# Mutational analysis of a minibinder against a GIY-YIG nuclease

The target is a bacterial GIY-YIG nuclease family protein.

Target sequence: MEFPGYDKVNVSWEELSGLIDTDAWKTALANQKGVYLITDSSNGKKYVGSATGENMLWGRWKEYIANGNGGNIELKNLDFSYIQKNFRYSILEIYKSTTDDDAILERESWWKELLMTRQFGYNKK

Starting minibinder: SKEEKEKRFLQRSQLHVEIVLLAIRKDNKGSAEKLEELKRRFPKEEFGKKIIAIFDKNLEKLQAQ

A model of the two together, with the target as the first chain:
């Protein structure tokens, strides 16, 4: 299963669930920190987050696949089936695993501003 | 109507995402064309004005990515 390149990732929950455990996608995502975009295709709301923890983008996106909301309080009121039907996942920016997490959080905030996710999306902060 | 407002919000949001994703892919011409489409279709609406203002403020930084 071919990885399309970070700038070309734009997948539904169903697509991601089928791809995330393939060797190509795990290799691409497990050692890259990043800022990502979730889009709700039903209503147009957006969510911006960052992945800096264990297994980086892969680990964070596996959490989203496992239960829908990824343990994310800002998304916890959405049913798993609603997320499976409506969410799409894209990558906004990637970083080496050695990048300072605080720098990534600053980038996350900039993307939230650009995509207006605090005003018109799911981000509370 | 509520349904009409929701459809327009969805359309603006889709354009908003398209502008950004095209810019990330270094298709700055395509991104700029989508921004011009947004300006043409939603120039006077409260949310459309806010999206345009955000891009006016951040366009150079976005294109330099």
């Amino acid at each position: 299963m071919e990885f399309p390149g970070y700038d070309k990732v734009n997948v539904s929950w169903e697509e991601l669930s089928g791809l995330i455990d393939t060797d190509a996608w795990k290799t691409a995502l497990a050692n890259q920190k990043g800022v990502y975009l979730i889009t709700d295709s039903s209503n147009g709301k957006k969510y911006v987050g960052s992945a800096t923890g264990e297994n980086m983008l892969w680990g964070r996106w596996k959490e989203y696949i496992a239960n829908g909301n990824g343990g994310n309080i800002e998304l916890k009121n959405l049913d798993f089936s609603y997320i499976q039907k409506n969410f799409r996942y894209s990558i906004l920016e990637i970083y080496k695993s050695t990048t300072d997490d605080d720098a990534i959080l600053e980038r996350e905030s900039w993307w939230k501003e650009l995509l207006m996710t605090r005003q018109f999306g799911y981000n509370k902060k | 109507s509520k349904e009409e407002k929701e459809k327009r919000f969805l359309q603006r949001s889709q354009l908003h995402v398209e502008i950004v994703l095209l810019a990330i892919r270094k298709d700055n011409k395509g991104s700029a064309e989508k921004l011009e489409e947004l300006k043409r279709r939603f120039p006077k609406e409260e949310f459309g004005k806010k999206i345009i203002a955000i891009f006016d403020k951040n366009l150079e930084k976005l294109q330099a990515q």

Every structure, and every gain, loss or neutral effect described here, is computed rather than measured.

## 1. L21E + I51V + I54V

These mutations are predicted to impair binding severely, and no reliable complex emerges. Binder L21 originally grazes target N10 and S90, while I51 rests against target M116 and I54 against both L114 and M116. Adding a charge while shortening both isoleucines may weaken the nonpolar contact, although the effects cannot be separated.

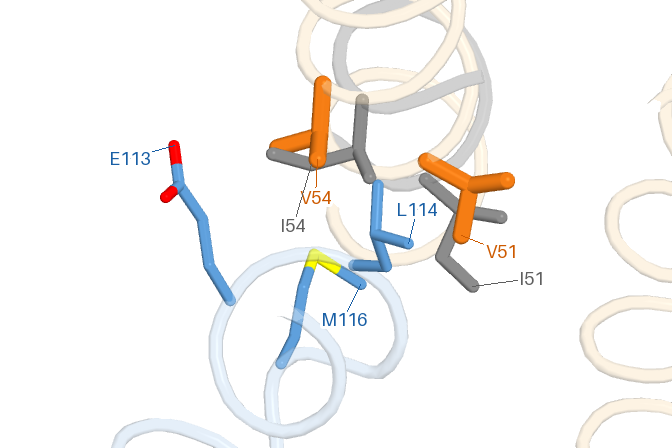
I54V and I51V near target E113, L114 and M116, with old side chains gray, new ones orange and target residues blue. Only one of the repeated predictions is pictured each time, with dashes for its possible hydrogen bonds; only those that persist from model to model count as bonds in the text.

## 2. E6A + L21F

The pair is predicted to be harmless but brings no advantage, so it is not kept. Binder position 6 has no lasting target contact either way. The larger F21 reaches target L37, S90, I91 and L92, but contacts lost elsewhere, including binder H16 with target K46, may offset this.

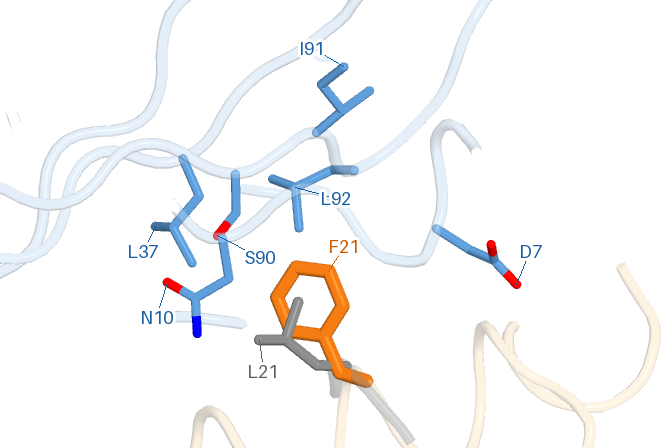
L21F beside target L37, S90, I91 and L92.

## 3. E6A + F47E

This variant underperforms the starting design in silico. Glutamate at binder position 47 still touches target F120, although the aromatic pairing is gone and binder K50 loses its contact with that ring. Either change could contribute, as could E6A.

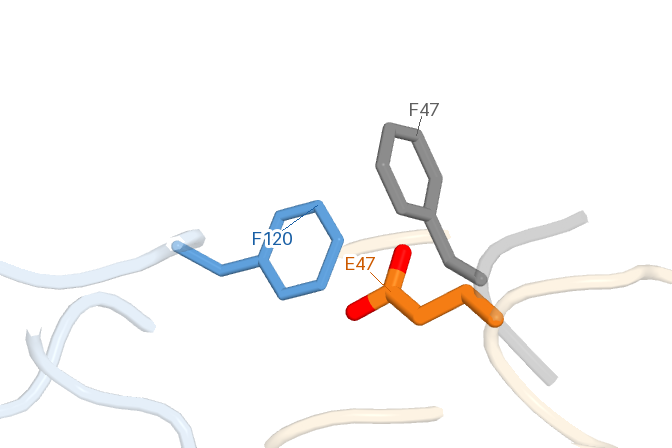
F47E beside target F120.

## 4. L21F + F47E + E60D

The combination is predicted to improve binding and becomes the working design. F21 again covers target L37, S90, I91 and L92, E47 stays against target F120, and binder F9 gains target K45. Position 60 has no persistent contact before or after. The broader nonpolar surface of F21 is a plausible benefit, but L21F and F47E each gave no gain alongside E6A, so no single mutation can be credited.

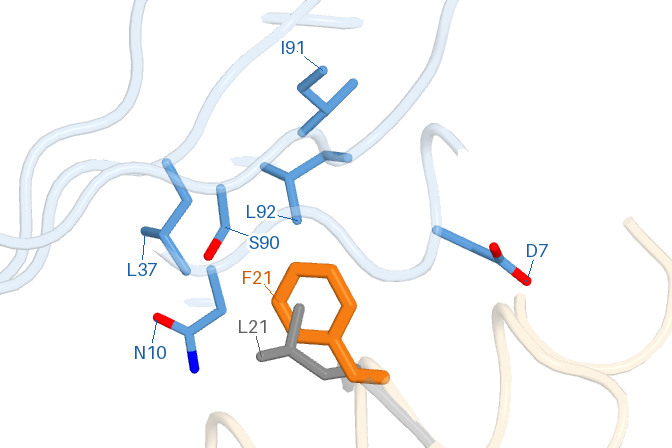
L21F with target L37, S90, I91 and L92.

## 5. F9Y + R25H

By the score, this pair is far inferior to the working design, with no dependable binding mode. Binder F9 had lain against target N43, G44, K45 and F120, where an added hydroxyl might fit poorly. R25 had hydrogen-bonded to the backbone of target D7, which the shorter histidine may not reach.

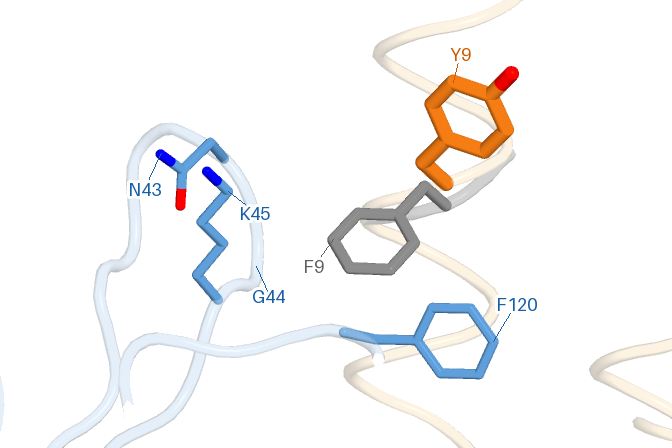
F9Y overlaid on the earlier pose, near target N43, G44, K45 and F120.

## 6. E47D + I54V

The variant is predicted to bind more tightly, and both mutations enter the working design. D47 retains target F120, while V54 keeps target L114 and M116 and adds E113. Binder V20 also gains target L114, although F9 loses target K45 and K50 loses target F120. The shorter side chains may let the helices settle differently. I54V is evidently acceptable here, despite the result of trial 1.

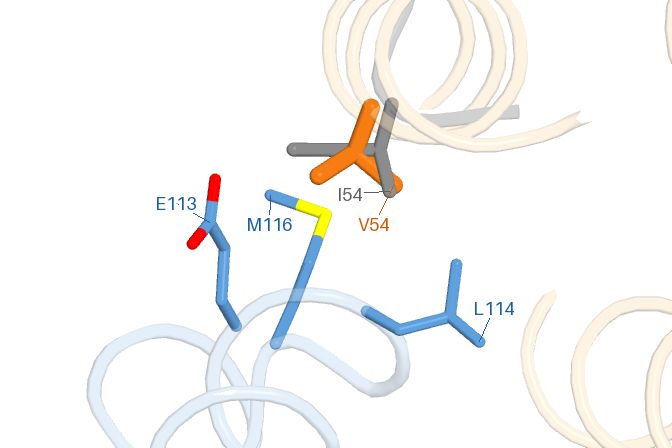
I54V against target E113, L114 and M116.

## 7. E6A + A23G + D47E

This set underperforms markedly in silico. Neither binder position 6 nor 23 engages the target steadily, and E47 still meets target F120. Elsewhere, binder V17 and F21 lose target L37, and F55 loses target L114. Glycine may loosen the first helix, which would account for these distant losses, but that is an inference.

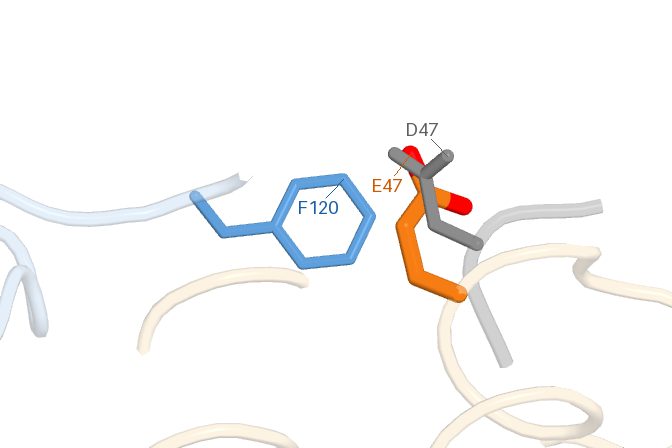
D47E next to target F120.

## 8. D47E + N58G

These mutations are predicted to be very harmful. Binder N58 lies against target W110 and hydrogen-bonds to it, whereas glycine only brushes W110 and L114. Binder V20 also loses target L114 and L115. Since position 47 keeps its contact, the likelier cause is N58G, which removes a hydrogen bond and places a flexible residue in the third helix.

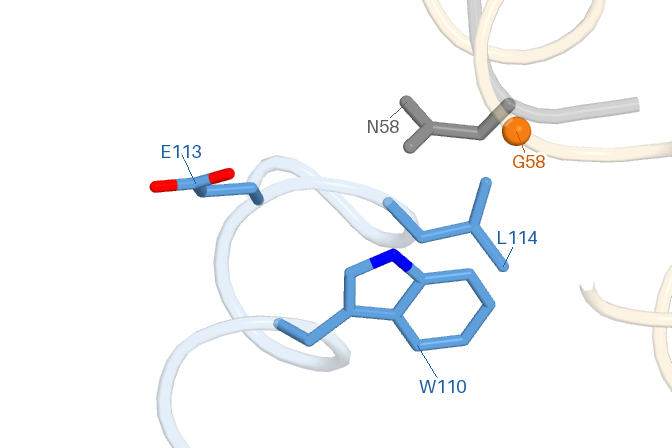
N58G near target W110, E113 and L114.

## 9. V17K + N58G

Binding is predicted to be far weaker, and the model finds no convincing placement. Binder V17 had contacted target L37 and K46, so lysine would bring a positive charge beside both a leucine and another lysine. N58G again removes the group that bonds to target W110, and may be damaging enough alone.

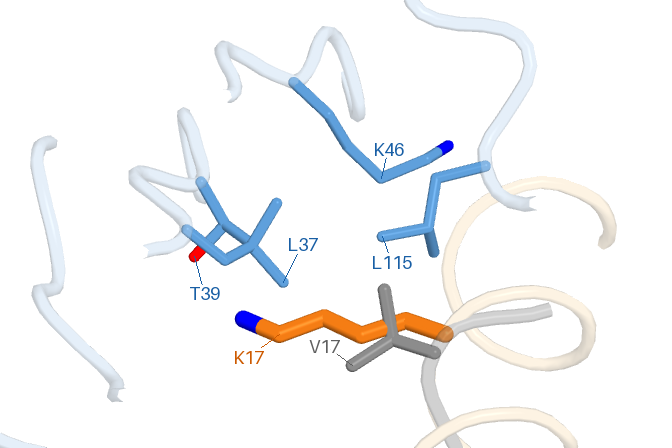
V17K superimposed on the earlier pose, with target L37, T39, K46 and L115.

## 10. V17Q + D47E

The pair performs about as well as the working design in silico and is not adopted. Q17 keeps target L37 and trades contact with K46 for a hydrogen bond to target T39, while the backbone of binder S13 gains a bond to target K46. E47 remains on target F120. Position 17 thus appears to accept a neutral polar group, and D47E looks less likely to explain trials 7 and 8.

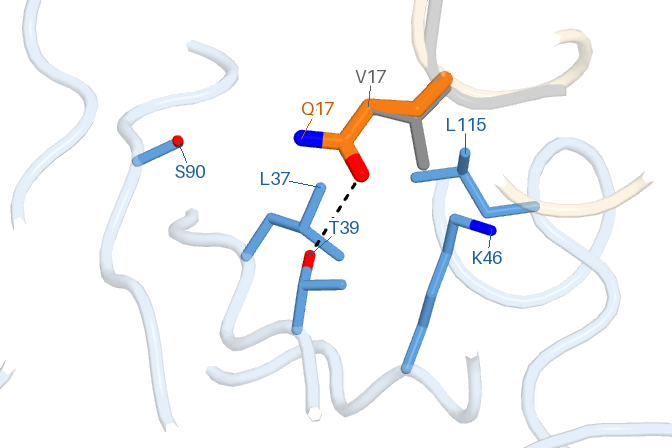
V17Q among target L37, T39 and K46.

## 11. F9I + K50F + Q65D

A severe impairment of binding is predicted, with no trustworthy complex. F9I removes the ring that lay against target N43, G44 and F120, and K50F puts a bulky one where lysine met target M116. Binder Q65 had hydrogen-bonded to target R107 and touched W111. Aspartate could complement the arginine but may be too short.

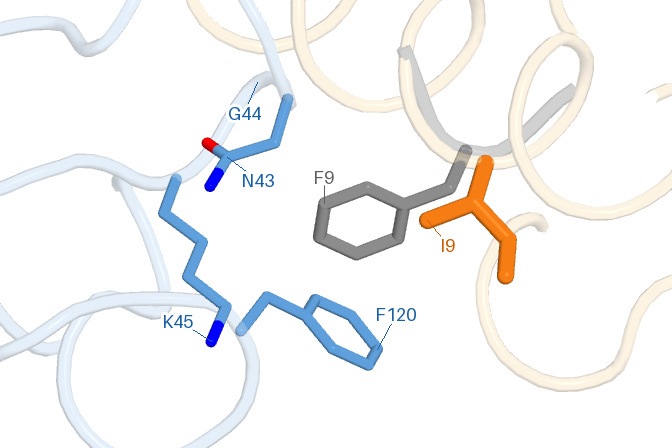
F9I placed on the earlier pose, near target N43, G44 and F120.

## 12. L10F + I24T + K61L

The variant is greatly inferior by the score and has no well-defined pose. Binder L10 only skims the target's S41–G44 stretch, which may lack room for phenylalanine. I24T makes a nonpolar contact with target L92 and W111 smaller and more polar, while K61L replaces the long side chain lying against target W110.

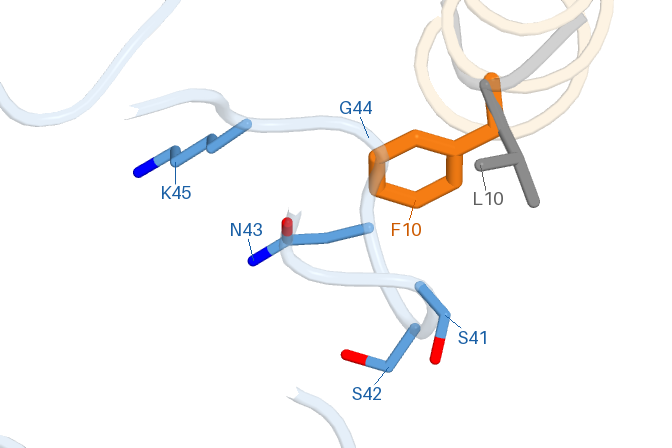
L10F overlaid on the earlier pose, beside target S41, S42, N43 and G44.

## 13. H16Y + K57S + N58Y

Together these are predicted to be highly harmful, leaving the binder without a reliable position. Each replaces a polar partner: H16 had bonded to the backbone of target L114, K57 had formed a salt bridge with target E113, and N58 had bonded to target W110. The tyrosines may also crowd the target helix.

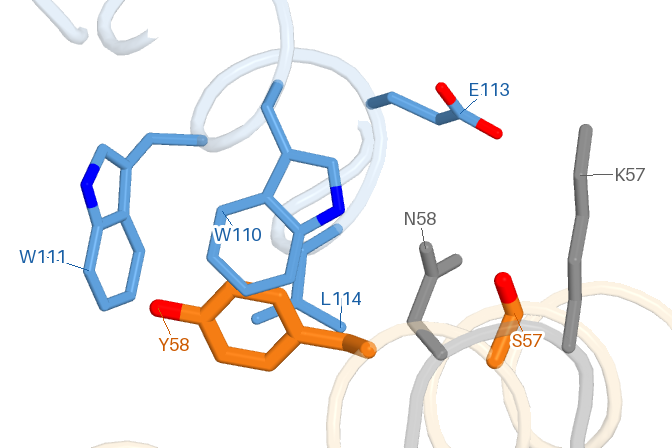
N58Y and K57S set on the earlier pose, near target W110, W111, E113 and L114.

## 14. I24T + F55E + K57Q

This combination underperforms badly in silico, and no credible complex forms. Threonine would offer less nonpolar surface to target L92 and W111, and glutamate would put a charge where binder F55 met target L114. Glutamine cannot preserve the salt bridge to target E113. Any of these could be responsible.

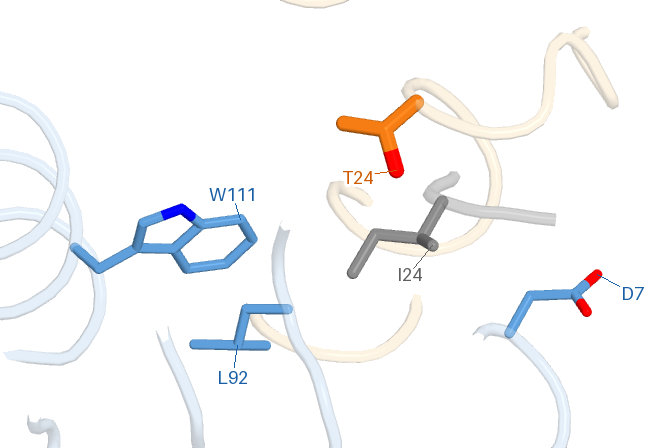
I24T near target D7, L92 and W111.

## 15. L10Q + K61R

The predicted effect on binding is neutral, and the working design is unchanged. Q10 turns a glancing contact into a hydrogen bond with the backbone of target S42, and touches N43. R61 stays against target W110 and forms a salt bridge with E106, but nearby target R107 may repel it and cancel the benefit. Binder S13 now bonds to target K46 through its backbone instead.

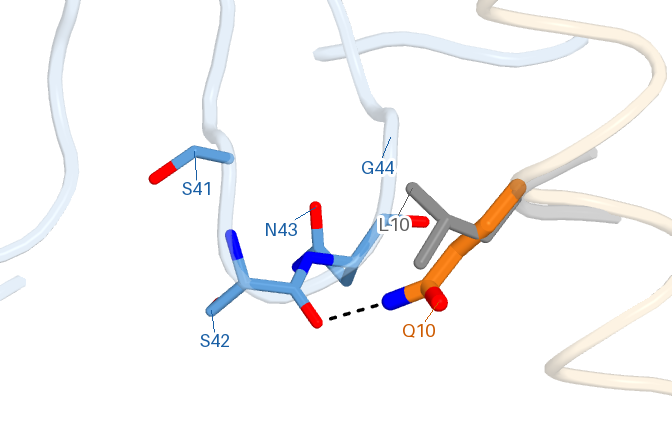
L10Q beside target S41, S42, N43 and G44.

## 16. F21I + V54E

The variant is predicted to bind much more weakly, with no dependable pose. Isoleucine probably cannot span target L37, S90, I91 and L92 as binder F21 does. V54E would place a carboxylate against target L114 and M116, and next to the like charge of E113.

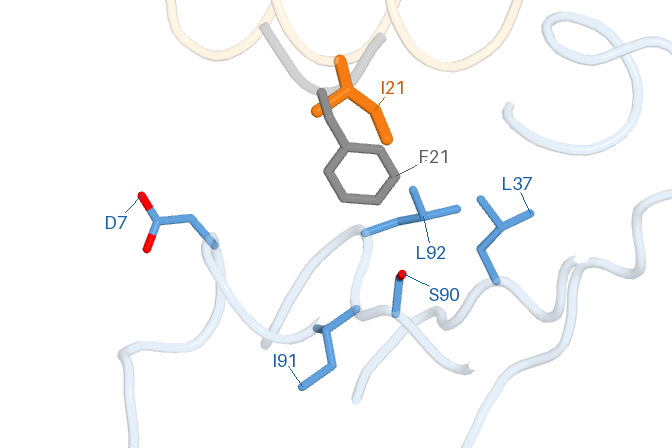
F21I near target L37, S90, I91 and L92.

## 17. V17L + R25I + L62I

By the score, this set is far inferior. I25 loses the arginine's hydrogen bond to target D7 and finds no steady partner, while I62 keeps target W110 and L114 but gives up W111. L17 adds target L115, yet binder F21 loses target L37 and S90, perhaps because the larger neighbor displaces it.

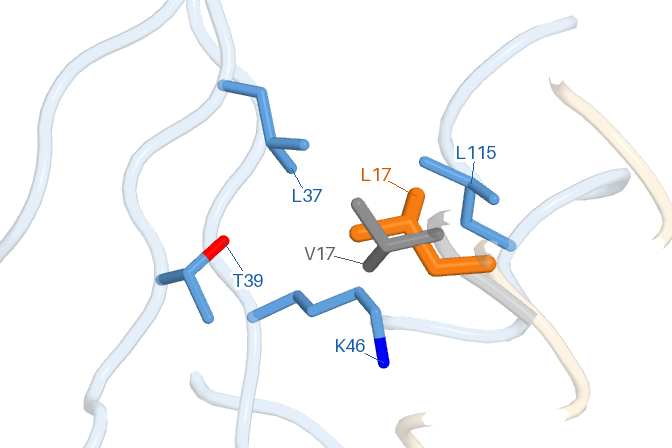
V17L among target L37, T39, K46 and L115.

## 18. S13P + F21Y + K61R

These mutations are predicted to impair binding drastically, and no reliable arrangement is found. Proline would remove the hydroxyl of binder S13, a residue bonded to target K46 and the G44 backbone, and could distort the first helix. Y21 would add a hydroxyl near target L37 and L92. K61R, tolerated in trial 15, is the least likely cause.

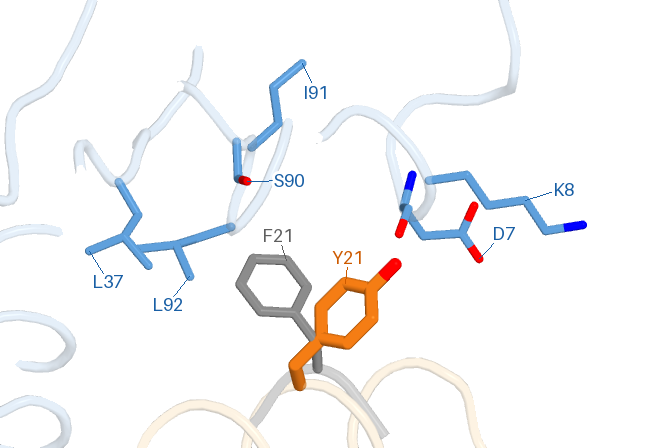
F21Y superimposed on the earlier pose, near target L37, S90, I91 and L92.

## The resulting design

The best design is that of trial 6, which carries L21F + F47D + I54V + E60D and is predicted to bind more tightly than the start, with a confidently modelled interface.

Final sequence: SKEEKEKRFLQRSQLHVEIVFLAIRKDNKGSAEKLEELKRRFPKEEDGKKIIAVFDKNLDKLQAQ

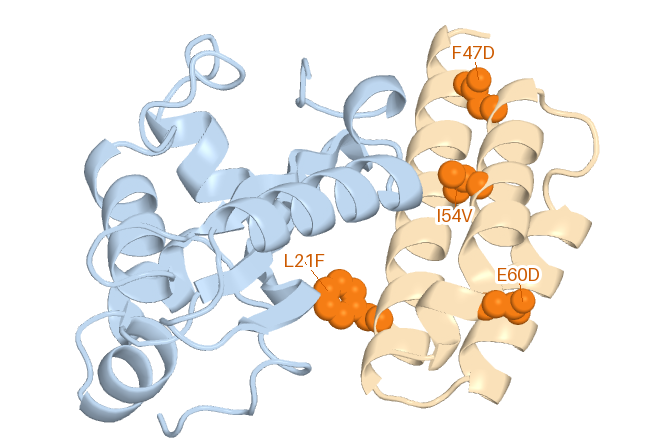
The whole final complex, with the target pale blue, the binder pale orange and side chains that differ from the start as orange spheres.

## What the target wants from a binder

The predictions favor a nonpolar center supplied by the first and third helices. Binder F21 covers target L37 and S90–L92, while V20, I24, I51, V54, F55 and L62 together cover target W110, W111 and L114–M116. Phenylalanine suits position 9, against target N43, G44 and F120, and valine suffices at 54.

Around this center, the predictions favor keeping the polar pairs: binder S13 with target G44 and K46, H16 with the target L114 backbone, R25 with the target D7 backbone, K57 with target E113, N58 with target W110, and Q65 with target R107. There appears to be latitude for glutamine at binder positions 10 and 17, either acidic residue at 47 and arginine at 61, although the new polar bonds at 10, 17 and 61 bring no net predicted gain.

Because mutations were always combined, the warnings for individual positions remain inferences. The predictions disfavor glycine or proline within the helices, shortening or replacing the hydrogen-bonding residues above, threonine at binder position 24, and charges at 17, 21, 54 or 55, where the binder faces the target's nonpolar side chains.